An isoleucine on a loop of the DUF4949 domain-containing protein from Legionella lies between two kinds of surface: strands bearing hydrophobic side chains, and a helix lined with glutamates and lysines. That protein, or possibly one domain of it, is our target, and the binder is an antibody Fv. Every structure and binding effect here comes from computation, not from measurement.

The target reads: MKFSTKLSLLAGALIFAGSSFADPVCPDLKEIQLGGFSVAFGTANHYFTYKLSNYNTDTSWGFIMGPFAVPTREAALEAAYSALSSMNGSGIYYHECIYSTGISDLYAIAIQDPIVIPEKLKESIKSLMQ

The starting design reads: VH: QVQLQQSGAELVKPGASVKLSCKASGYTFTKETMYWVKQRPGQGLEWIGEIFPLDGETNFNEKFKSKATLTVDKSSSTAYMQLSSLTSEDSAVYYCTRMGNDDYWGQGTLVTVSA VL: DIQMTQSPASLSVSVGETVTITCRASENIEIFLAWYQQKQGKSPQLLVYAASRLADGVPSRFSGSGSGTQYSLKINSLQSEDFGSYYCQHLLMSPFTFGGGTKLEIK

Predicted structure:
Amino acid sequence: MKFSTKLSLLAGALIFAGSSFADPVCPDLKEIQLGGFSVAFGTANHYFTYKLSNYNTDTSWGFIMGPFAVPTREAALEAAYSALSSMNGSGIYYHECIYSTGISDLYAIAIQDPIVIPEKLKESIKSLMQ
Amino acid sequence: QVQLQQSGAELVKPGASVKLSCKASGYTFTKETMYWVKQRPGQGLEWIGEIFPLDGETNFNEKFKSKATLTVDKSSSTAYMQLSSLTSEDSAVYYCTRMGNDDYWGQGTLVTVSA
Amino acid sequence: DIQMTQSPASLSVSVGETVTITCRASENIEIFLAWYQQKQGKSPQLLVYAASRLADGVPSRFSGSGSGTQYSLKINSLQSEDFGSYYCQHLLMSPFTFGGGTKLEIK
């Protein structure tokens, strides 16, 4: 059973006008799920997980998921892999590729070239939480 | 164009505090983390800490956690660093910078602690 | 915290020579490493980001390489304006520590 997602409200009709043919195509969710995560960073109860990959596209993407309210980096990676494996759908383009986690207050985004450092992706998630 | 304008040089006595400013322009101040860097004369660069203006979250190098306090004024797009309990070890140039894949540094503020 | 070990601490070289400066990270920083040049009395300036990408306006005689824990900055055909100090910095996660620096001097 899927949780209600705030991304469907953010993906309003204006975003859909360009996503099919004119806008950059977001990484396929299956490619993101196969890629996993390379690192977790942050502090207790505010961890994020990150991966740099091309996801079978012609450019590099930085992918981040978080925040995770867990005490350790190891617990954050465990929670992130669990959340990642249960995700459905695809990214919705709106200057950034946003993926629904199906979990309230857990965000997943991918940002295209140039190579974006993990801290910048965390800033993007914080902007979404506003 | 992005600019970071720092406050002028400070001459202060040991034990005092000083508050340095860094005024940002040419970008959305609240959406970019501001970093502070110390450089003592003839020495290398030390990362002090950072602040994200949107929510005020800070992270510090442990060495500076009790020395430096970082704040922002969102309405004036200005970041501040207060240095407390000054000693001669705090005599340095202090830079503010916006980190990223592009490069914008303040001009530096010289702090001289005269024993 | 991730520590950056930069070497050498100083070099004395002539114009036209090729220089290599190295940084080692205490743990994997993937490619999140920057190189800076600092002229005396000036702010640092970005040369390289993401280990190998040149910042805007940086001459092609500069190149960065490396991944994981080992990184290098190479300057081919050194010019007189290249003398100064060089620093690496990792950008994976805070604290974003710098290497100890390399002072490049005229022989």
């Amino acid at each position: 059973m899927k949780f209600s997602t705030k991304l469907s409200l953010l993906a309003g009709a204006l975003i859909f006008a360009g996503s099919s043919f004119a806008d950059p195509v977001c990484p396929d969710l299956k490619e993101i799920q196969l890629g996993g995560f390379s690192v977790a960073f942050g502090t207790a109860n505010h961890y994020f997980t990150y991966k740099l990959s091309n996801y079978n596209t012609d450019t590099s993407w930085g992918f981040i998921m978080g925040p995770f309210a867990v005490p350790t980096r190891e617990a954050a990676l465990e929670a992130a892999y669990s959340a990642l494996s249960s995700m459905n759908g695809s990214g919705i383009y709106y200057h950034e590729c946003i993926y629904s986690t199906g979990i309230s207050d857990l965000y997943a985004i991918a940002i295209q070239d140039p190579i974006v450092i993990p801290e910048k992706l965390k800033e993007s998630i914080k902007s979404l939480m506003q | 164009q992005v600019q970071l304008q720092q406050s002028g040089a400070e001459l202060v006595k040991p034990g005092a505090s000083v508050k340095l400013s860094c005024k940002a322009s040419g970008y959305t101040f609240t959406k970019e983390t501001m970093y502070w860097v110390k450089q003592r004369p003839g020495q290398g660069l030390e990362w002090i800490g950072e602040i994200f203006p949107l929510d005020g979250e800070t992270n510090f190098n442990e060495k500076f956690k009790s020395k430096a306090t970082l704040t922002v004024d969102k309405s004036s797009s200005t970041a501040y660093m207060q240095l407390s309990s000054l000693t001669s070890e705090d005599s340095a140039v202090y830079y503010c910078t916006r980190m990223g894949n592009d490069d914008y540094w303040g001009q530096g503020t010289l702090v001289t602690v005269s024993a | 915290d991730i520590q950056m070990t930069q070497s050498p601490a100083s070099l004395s070289v002539s114009v036209g020579e090729t220089v290599t400066i190295t940084c080692r990270a205490s743990e994997n920083i993937e490619i999140f490493l920057a190189w800076y040049q600092q002229k005396q009395g000036k702010s640092p300036q970005l040369l390289v980001y993401a280990a190998s990408r040149l910042a805007d306006g940086v001459p092609s005689r500069f190149s960065g390489s490396g991944s994981g824990t080992q990184y290098s900055l190479k300057i081919n055909s050194l010019q007189s304006e290249d003398f100064g100090s060089y620093y690496c910095q990792h950008l994976l996660m805070s604290p974003f520590t710098f290497g100890g620096g390399t002072k490049l001097e005229i022989k």

Binder residues carry H: or L: for the heavy or light chain, and target residues have no prefix. Numbering runs sequentially along each chain. At the start, the light chain covers the loop isoleucine, I117, along with I115 and the strand residues V39, F41, Y50 and L52. The heavy chain mostly faces the helix at K120, E123 and K126. Each step makes three replacements in the baseline, the best design so far.

Would H:Y35I, L:Y49Q and L:L91F be a gain or a loss for binding? Neither, by prediction, so the baseline stays. Phenylalanine at L:91 rests against I117 as leucine does, suggesting room for a ring. The new glutamine reaches I115, but L:I31 leaves that residue and L:R53 loses its salt bridge to D113. Neither side chain at H:35 keeps a lasting contact.

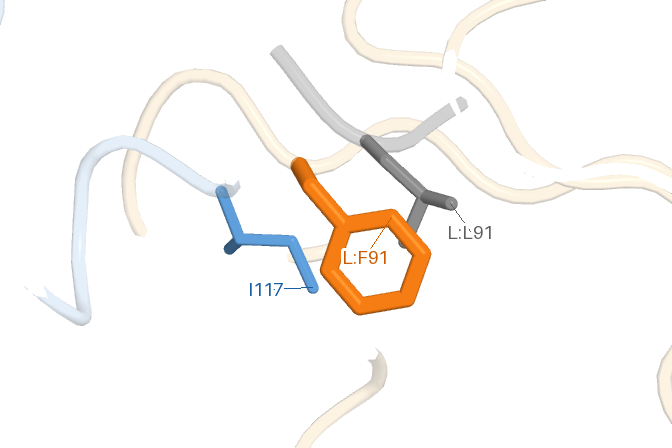
L:L91F is shown beside I117, with the old side chain gray, the new one orange and the target blue. Only one of the repeated predictions is pictured each time, with dashes for its possible hydrogen bonds; only those that persist from model to model count as bonds in the text.

You need a binder at least as good as the baseline, so do H:T33L, H:D55T and L:L92Q clear that bar? No, they are predicted to fall far short. The variant has no reliable placement, leaving only the old contacts to reason from. Leucine lacks the hydroxyl that H:T33 offers E123, threonine cannot keep the salt bridge from H:D55 to K126, and glutamine brings a polar group to V39. Any of these could contribute.

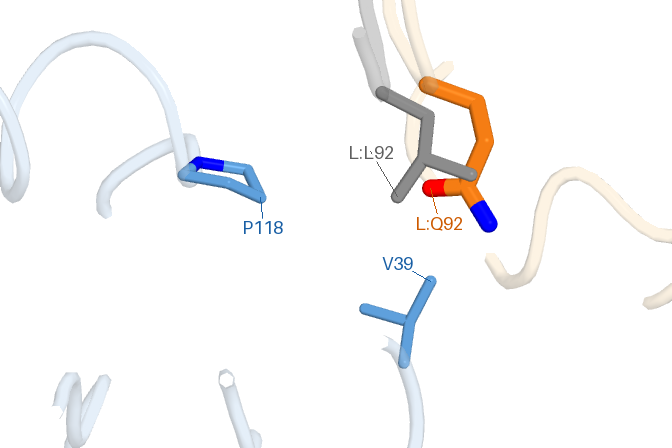
L:L92Q appears with V39 and P118, the variant laid onto the baseline's pose.

Are H:K31L, H:N101M and L:E30L harmful or helpful to the complex? Very harmful, in the prediction, with no trustworthy bound arrangement. H:K31 only grazes the helix, but H:N101 hydrogen-bonds to the backbone of I115 and L:E30 to S38. Hydrophobic side chains would probably give up both bonds.

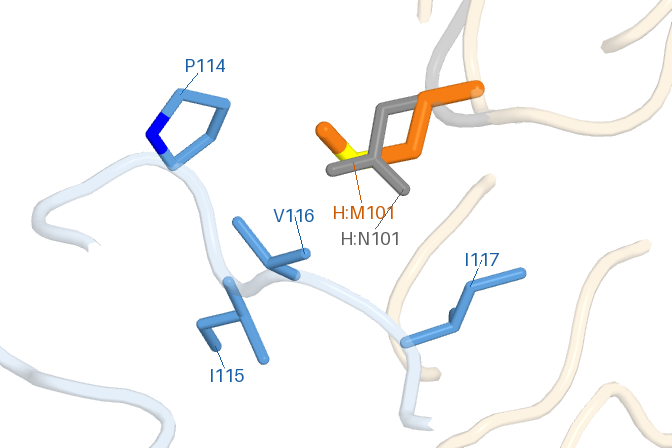
H:N101M is overlaid on the baseline's pose near P114, I115, V116 and I117.

Would H:D55N, L:R53S and L:M93F bring a gain or a loss? A predicted loss. Neutral side chains remove two salt bridges, H:D55 to K126 and L:R53 to D113. Phenylalanine keeps methionine's partners, F41 and R73, though the binder shifts. The missing charge pairs are a plausible cause, but the bulkier ring may share the blame.

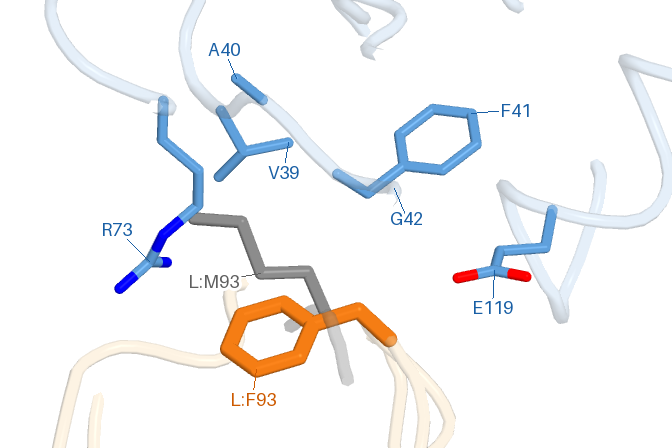
L:M93F is drawn with V39, A40, F41, G42, R73 and E119.

Does a variant with H:F52Y, L:M93E and L:F96Y at least match the baseline? No, its computed binding falls short. H:Y52 adds a hydrogen bond to the backbone of E123, and L:E93 trades F41 for a hydrogen bond to Y47 and a salt bridge to R73. However, the binder moves, L:96 leaves E119, and the third heavy-chain loop loses its hydrogen bonds to K120 and I115. New polar contacts need not repay what is lost elsewhere.

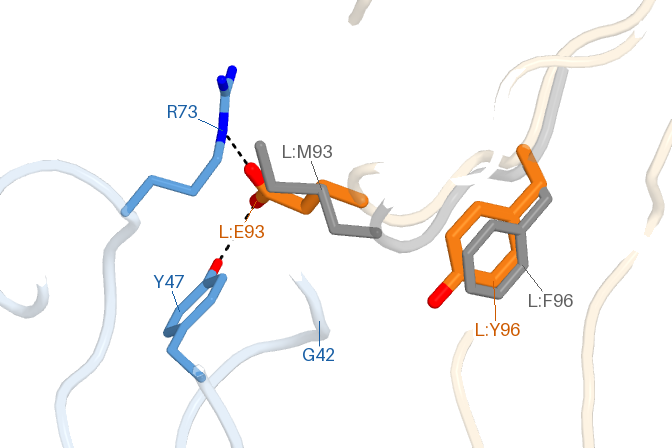
L:M93E and L:F96Y appear with G42, Y47 and R73, the old binder laid onto the new pose.

Do L:F32S, L:Y49F and L:L92H harm or help the complex? They are expected to harm it greatly, and no dependable pose emerges. In the baseline, the ring of L:F32 spans Y50, I117 and P118, a surface that small, polar serine is unlikely to cover. Histidine also replaces a leucine lying against V39, while L:Y49 has no stable contact to lose.

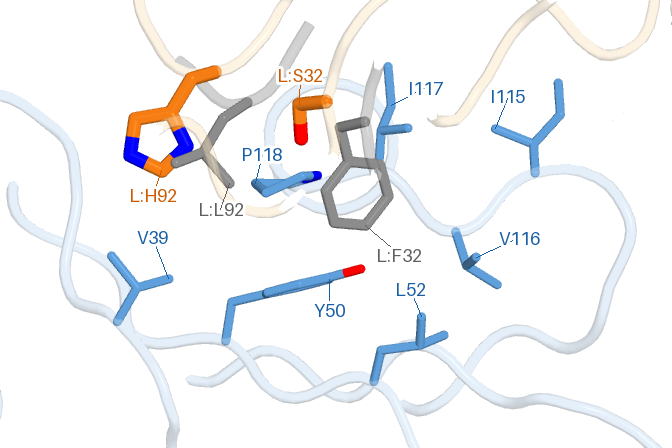
L:F32S and L:L92H are shown with target residues including V39, Y50, I117 and P118.

Is the combination of H:L54E, L:I31E and L:L91I a gain or a loss? A loss, as modelled. Isoleucine at L:91 still meets I117, but glutamate at L:31 gives up L52 and I115, and glutamate at H:54 hardly reaches Q130. The hydrogen bonds to S38 and I115 also disappear. A charge seems a poor substitute for isoleucine beside two hydrophobic residues.

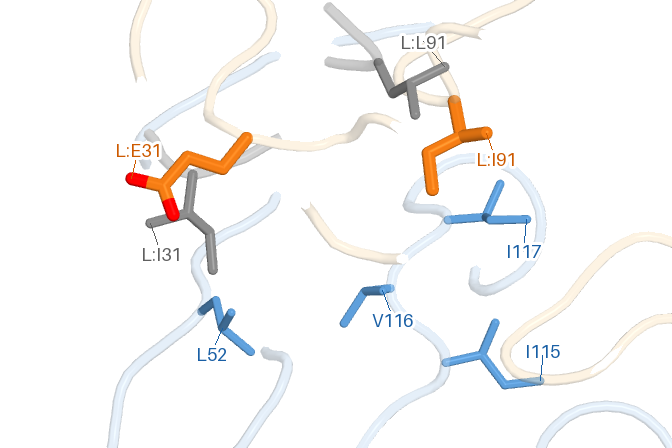
L:L91I and L:I31E are drawn near L52, I115, V116 and I117.

If the baseline is your bar, do H:E32Y, H:L54Q and H:N101F clear it? No, predicted binding is weaker. Tyrosine forfeits the salt bridge from H:E32 to K120, and glutamine leaves Q130. Phenylalanine leans on I115 but cannot hydrogen-bond to its backbone as asparagine does. The region around K120 may suit polar partners better than rings.

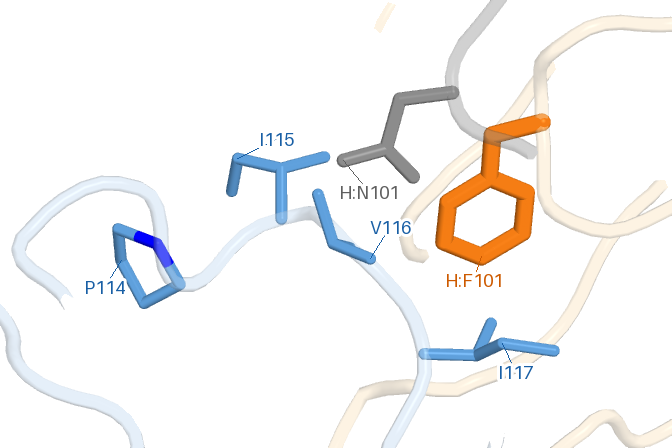
H:N101F is shown alongside P114, I115, V116 and I117.

Would H:K31R, H:F52V and L:F32D be harmful or helpful? Severely harmful, by computation, and the variant cannot be placed with confidence. Arginine preserves a charge at the rim, but two rings go: H:F52, which lies along E123 and K126, and L:F32. Burying aspartate against I117 and P118 would probably be costly, since it must shed water without finding an opposite charge.

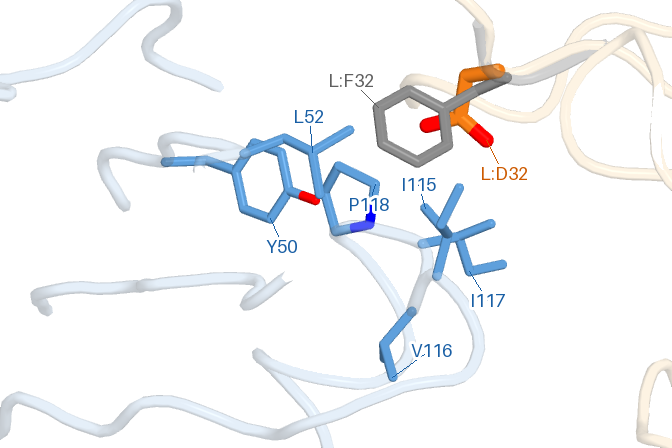
L:F32D is overlaid on the baseline's pose among target residues including Y50, I117 and P118.

Would binding gain or lose from H:T33Y, H:L54T and L:L92Y? Neither, as predicted, and the baseline is kept. H:Y33 retains the backbone hydrogen bond to E123 and reaches K122 with another, while threonine at H:54 still meets Q130. Against that, L:Y92 only brushes V39 and P118, and some packing on I115 and I117 is lost. The changes may simply cancel.

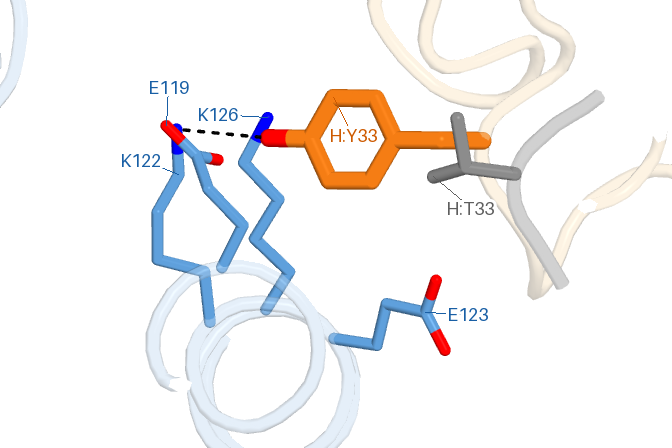
H:T33Y appears with E119, K122, E123 and K126.

Can H:F52Y, H:N101E and L:F96Y meet the baseline's standard? Yes, they are predicted to surpass it, and all three enter the new baseline. Each tyrosine adds a hydroxyl to an existing ring: H:Y52 hydrogen-bonds to the backbone of E123, and L:Y96 to E119. H:E101 loses the bond to I115 and only skims I117. The light chain sheds some loop contacts, while L:E30 settles against V39 and Y50.

You have seen both tyrosines beside L:M93E, in a variant that falls short. The difference therefore seems to lie in keeping L:M93, adding H:E101, or both.

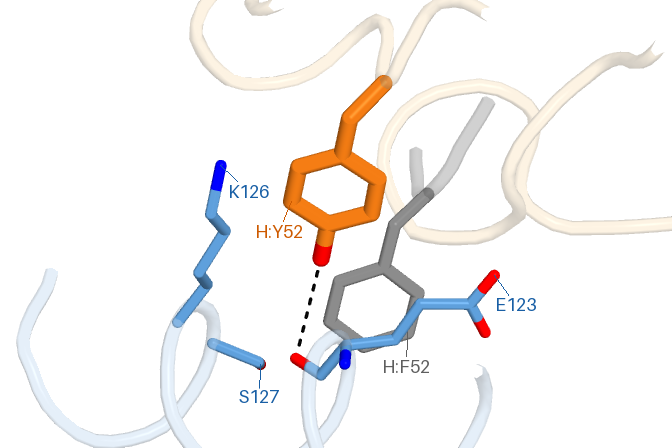
H:F52Y is shown with E123, K126 and S127.

On this baseline, are H:E32H, L:F32I and L:M93E harmful or helpful? Very harmful to modelled binding. Histidine exchanges the K120 salt bridge for a hydrogen bond to E123, and H:M99 lets go of I117 and K120. Isoleucine at L:32 keeps P118 but meets F41 instead of Y50. L:E93 again leaves F41 for Y47 and a salt bridge to R73, which apparently cannot offset the losses.

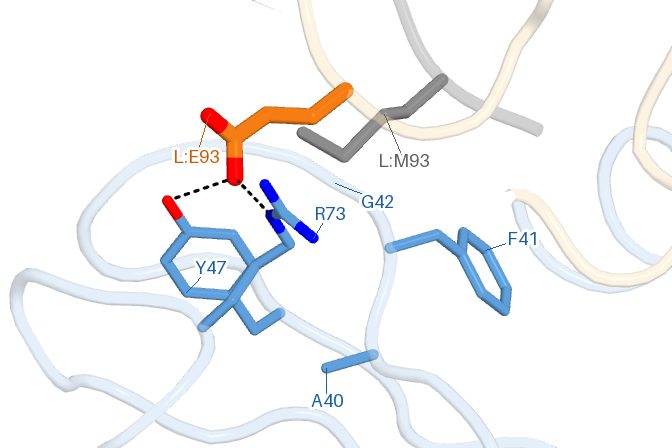
L:M93E is drawn among A40, F41, G42, Y47 and R73.

Do L:L91I, L:L92G and L:M93L add up to a gain or a loss? A large predicted loss, with no convincing pose. Glycine removes the side chain that covers V39 and F41, and may loosen the third light-chain loop. The other replacements look mild, although branched leucine may fit against F41 and R73 less easily than flexible methionine.

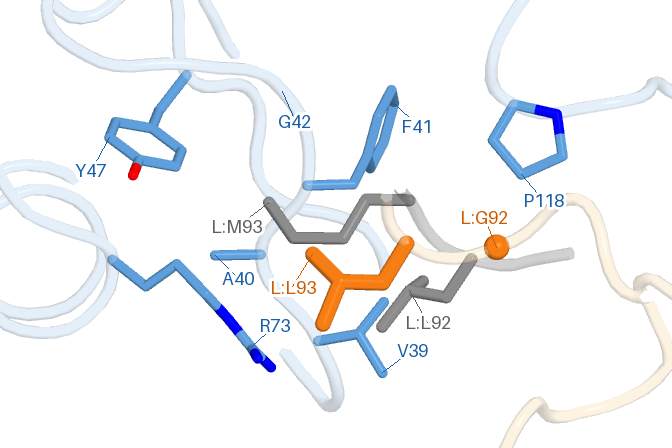
L:M93L and L:L92G appear with target residues including V39, F41, R73 and P118.

Is a design with H:L54Q, L:E30Y and L:M93E at least as good as the baseline? No, it is computed to fall far below it. L:E30 lies across V39, Y50 and L52 and hydrogen-bonds to S38 and the backbone of L52, whereas tyrosine keeps only V39. L:E93 pairs with R73 but abandons F41, and glutamine at H:54 scarcely meets Q130. Thinner coverage of the strands is a likely explanation.

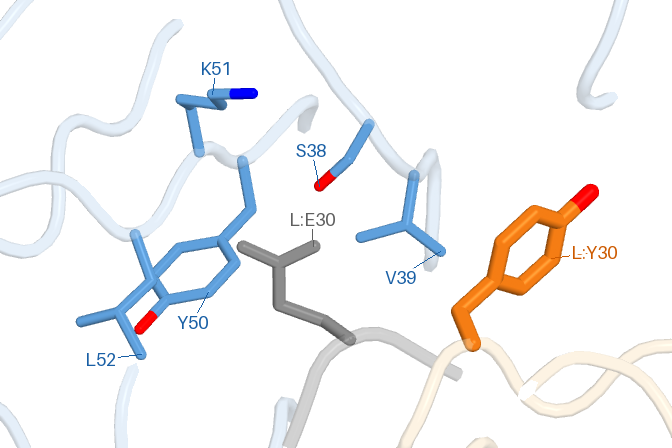
L:E30Y is shown beside S38, V39, Y50, K51 and L52.

Will L:F32L, L:L91F and L:L92D hurt or help the complex? They are predicted to hurt it badly, leaving its geometry uncertain. Leucine is hydrophobic but lacks the flat face that L:F32 presents to Y50 and P118, and aspartate puts a charge by V39 and F41. Since L:L91F also occurs in a neutral step, those two are the likelier causes.

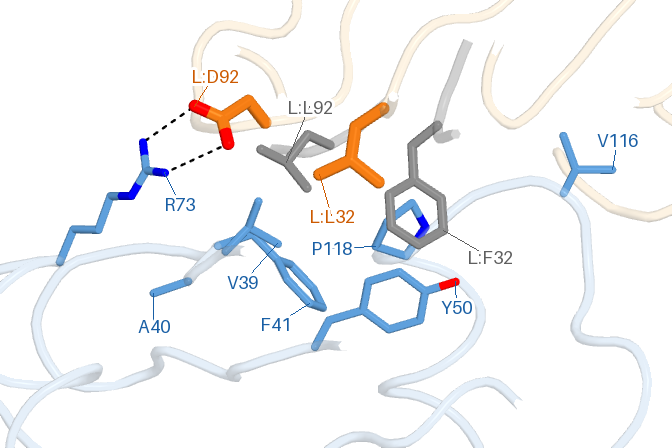
L:F32L and L:L92D are drawn with target residues including V39, F41, Y50 and P118.

Would H:E50K, H:L54T and L:E30V be a gain or a loss? A predicted gain, and all three are carried into the baseline. Lysine at H:50 turns a like-charge encounter with E119 into a salt bridge, though it makes the opposite trade with K122. Valine at L:30 drops glutamate's hydrogen bonds but still covers V39, Y50 and L52, without placing a charge there. Threonine at H:54 loses touch with the target.

Elsewhere, H:E101 and H:D102 form salt bridges to K120 as H:M99 releases K120 and I117. Better charge pairing along the helix may explain the gain, but no single replacement can claim it.

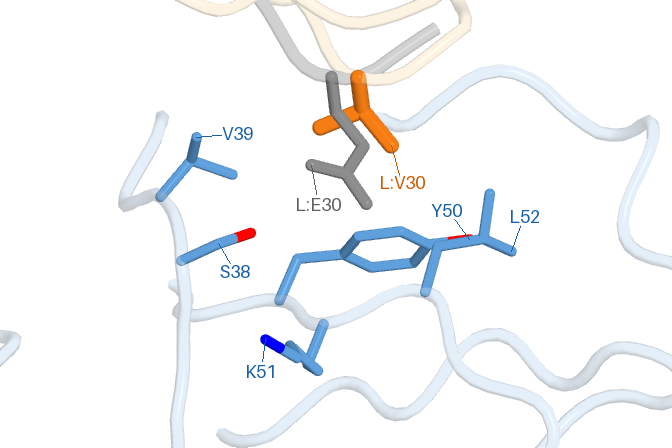
L:E30V is shown beside S38, V39, Y50, K51 and L52.

Do H:Y35R, L:Y49M and L:L91F clear the bar this baseline sets? No, they are expected to miss it widely, and the variant has no reliable pose. Here L:Y49 rests on I115 and L:L91 on I117, while H:Y35 lightly contacts I117 and E119. Arginine might crowd that space or repel H:K50, but the contacts do not settle the cause.

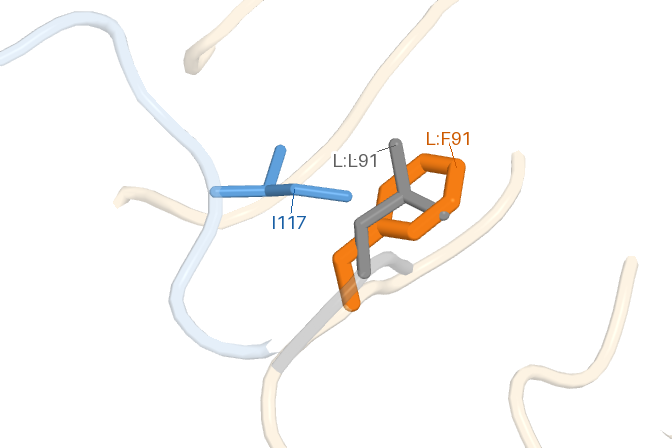
L:L91F appears with I117, the variant laid onto the baseline's pose.

The best design overall combines H:E50K, H:F52Y, H:L54T, H:N101E, L:E30V and L:F96Y. It is predicted to bind far better than the start, with moderate confidence in the modelled interface.

Its sequence is: VH: QVQLQQSGAELVKPGASVKLSCKASGYTFTKETMYWVKQRPGQGLEWIGKIYPTDGETNFNEKFKSKATLTVDKSSSTAYMQLSSLTSEDSAVYYCTRMGEDDYWGQGTLVTVSA VL: DIQMTQSPASLSVSVGETVTITCRASENIVIFLAWYQQKQGKSPQLLVYAASRLADGVPSRFSGSGSGTQYSLKINSLQSEDFGSYYCQHLLMSPYTFGGGTKLEIK

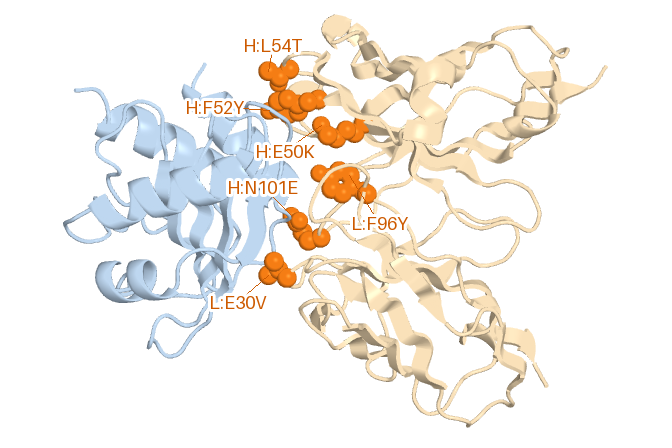
The whole final complex is shown with the target pale blue, the binder pale orange and the side chains that differ from the start as orange spheres.

What, then, does this target want? Because replacements always come in groups, preferences at single positions remain inferences. Over the strands and loop, the predictions favor hydrophobic side chains of a fitting shape: phenylalanine at L:32 for Y50, I117 and P118, methionine at L:93 for F41 and R73, and leucines at L:91 and L:92, where rings can be tolerated. Compact valine at L:30 and isoleucine at L:31 complete the cover, and L:R53 pairs with D113.

Along the helix, the predictions favor matched charges and hydrogen bonds: lysine at H:50 and tyrosine at L:96 for E119, acids at H:101 and H:102 for K120, threonine at H:33 and a ring at H:52 for E123, and acids at H:55 and H:57 for K126. They disfavor designs that replace L:F32 or L:M93, neutralize H:D55, make H:101 hydrophobic, charge L:31, or put glycine or a polar side chain such as aspartate or glutamine at L:92.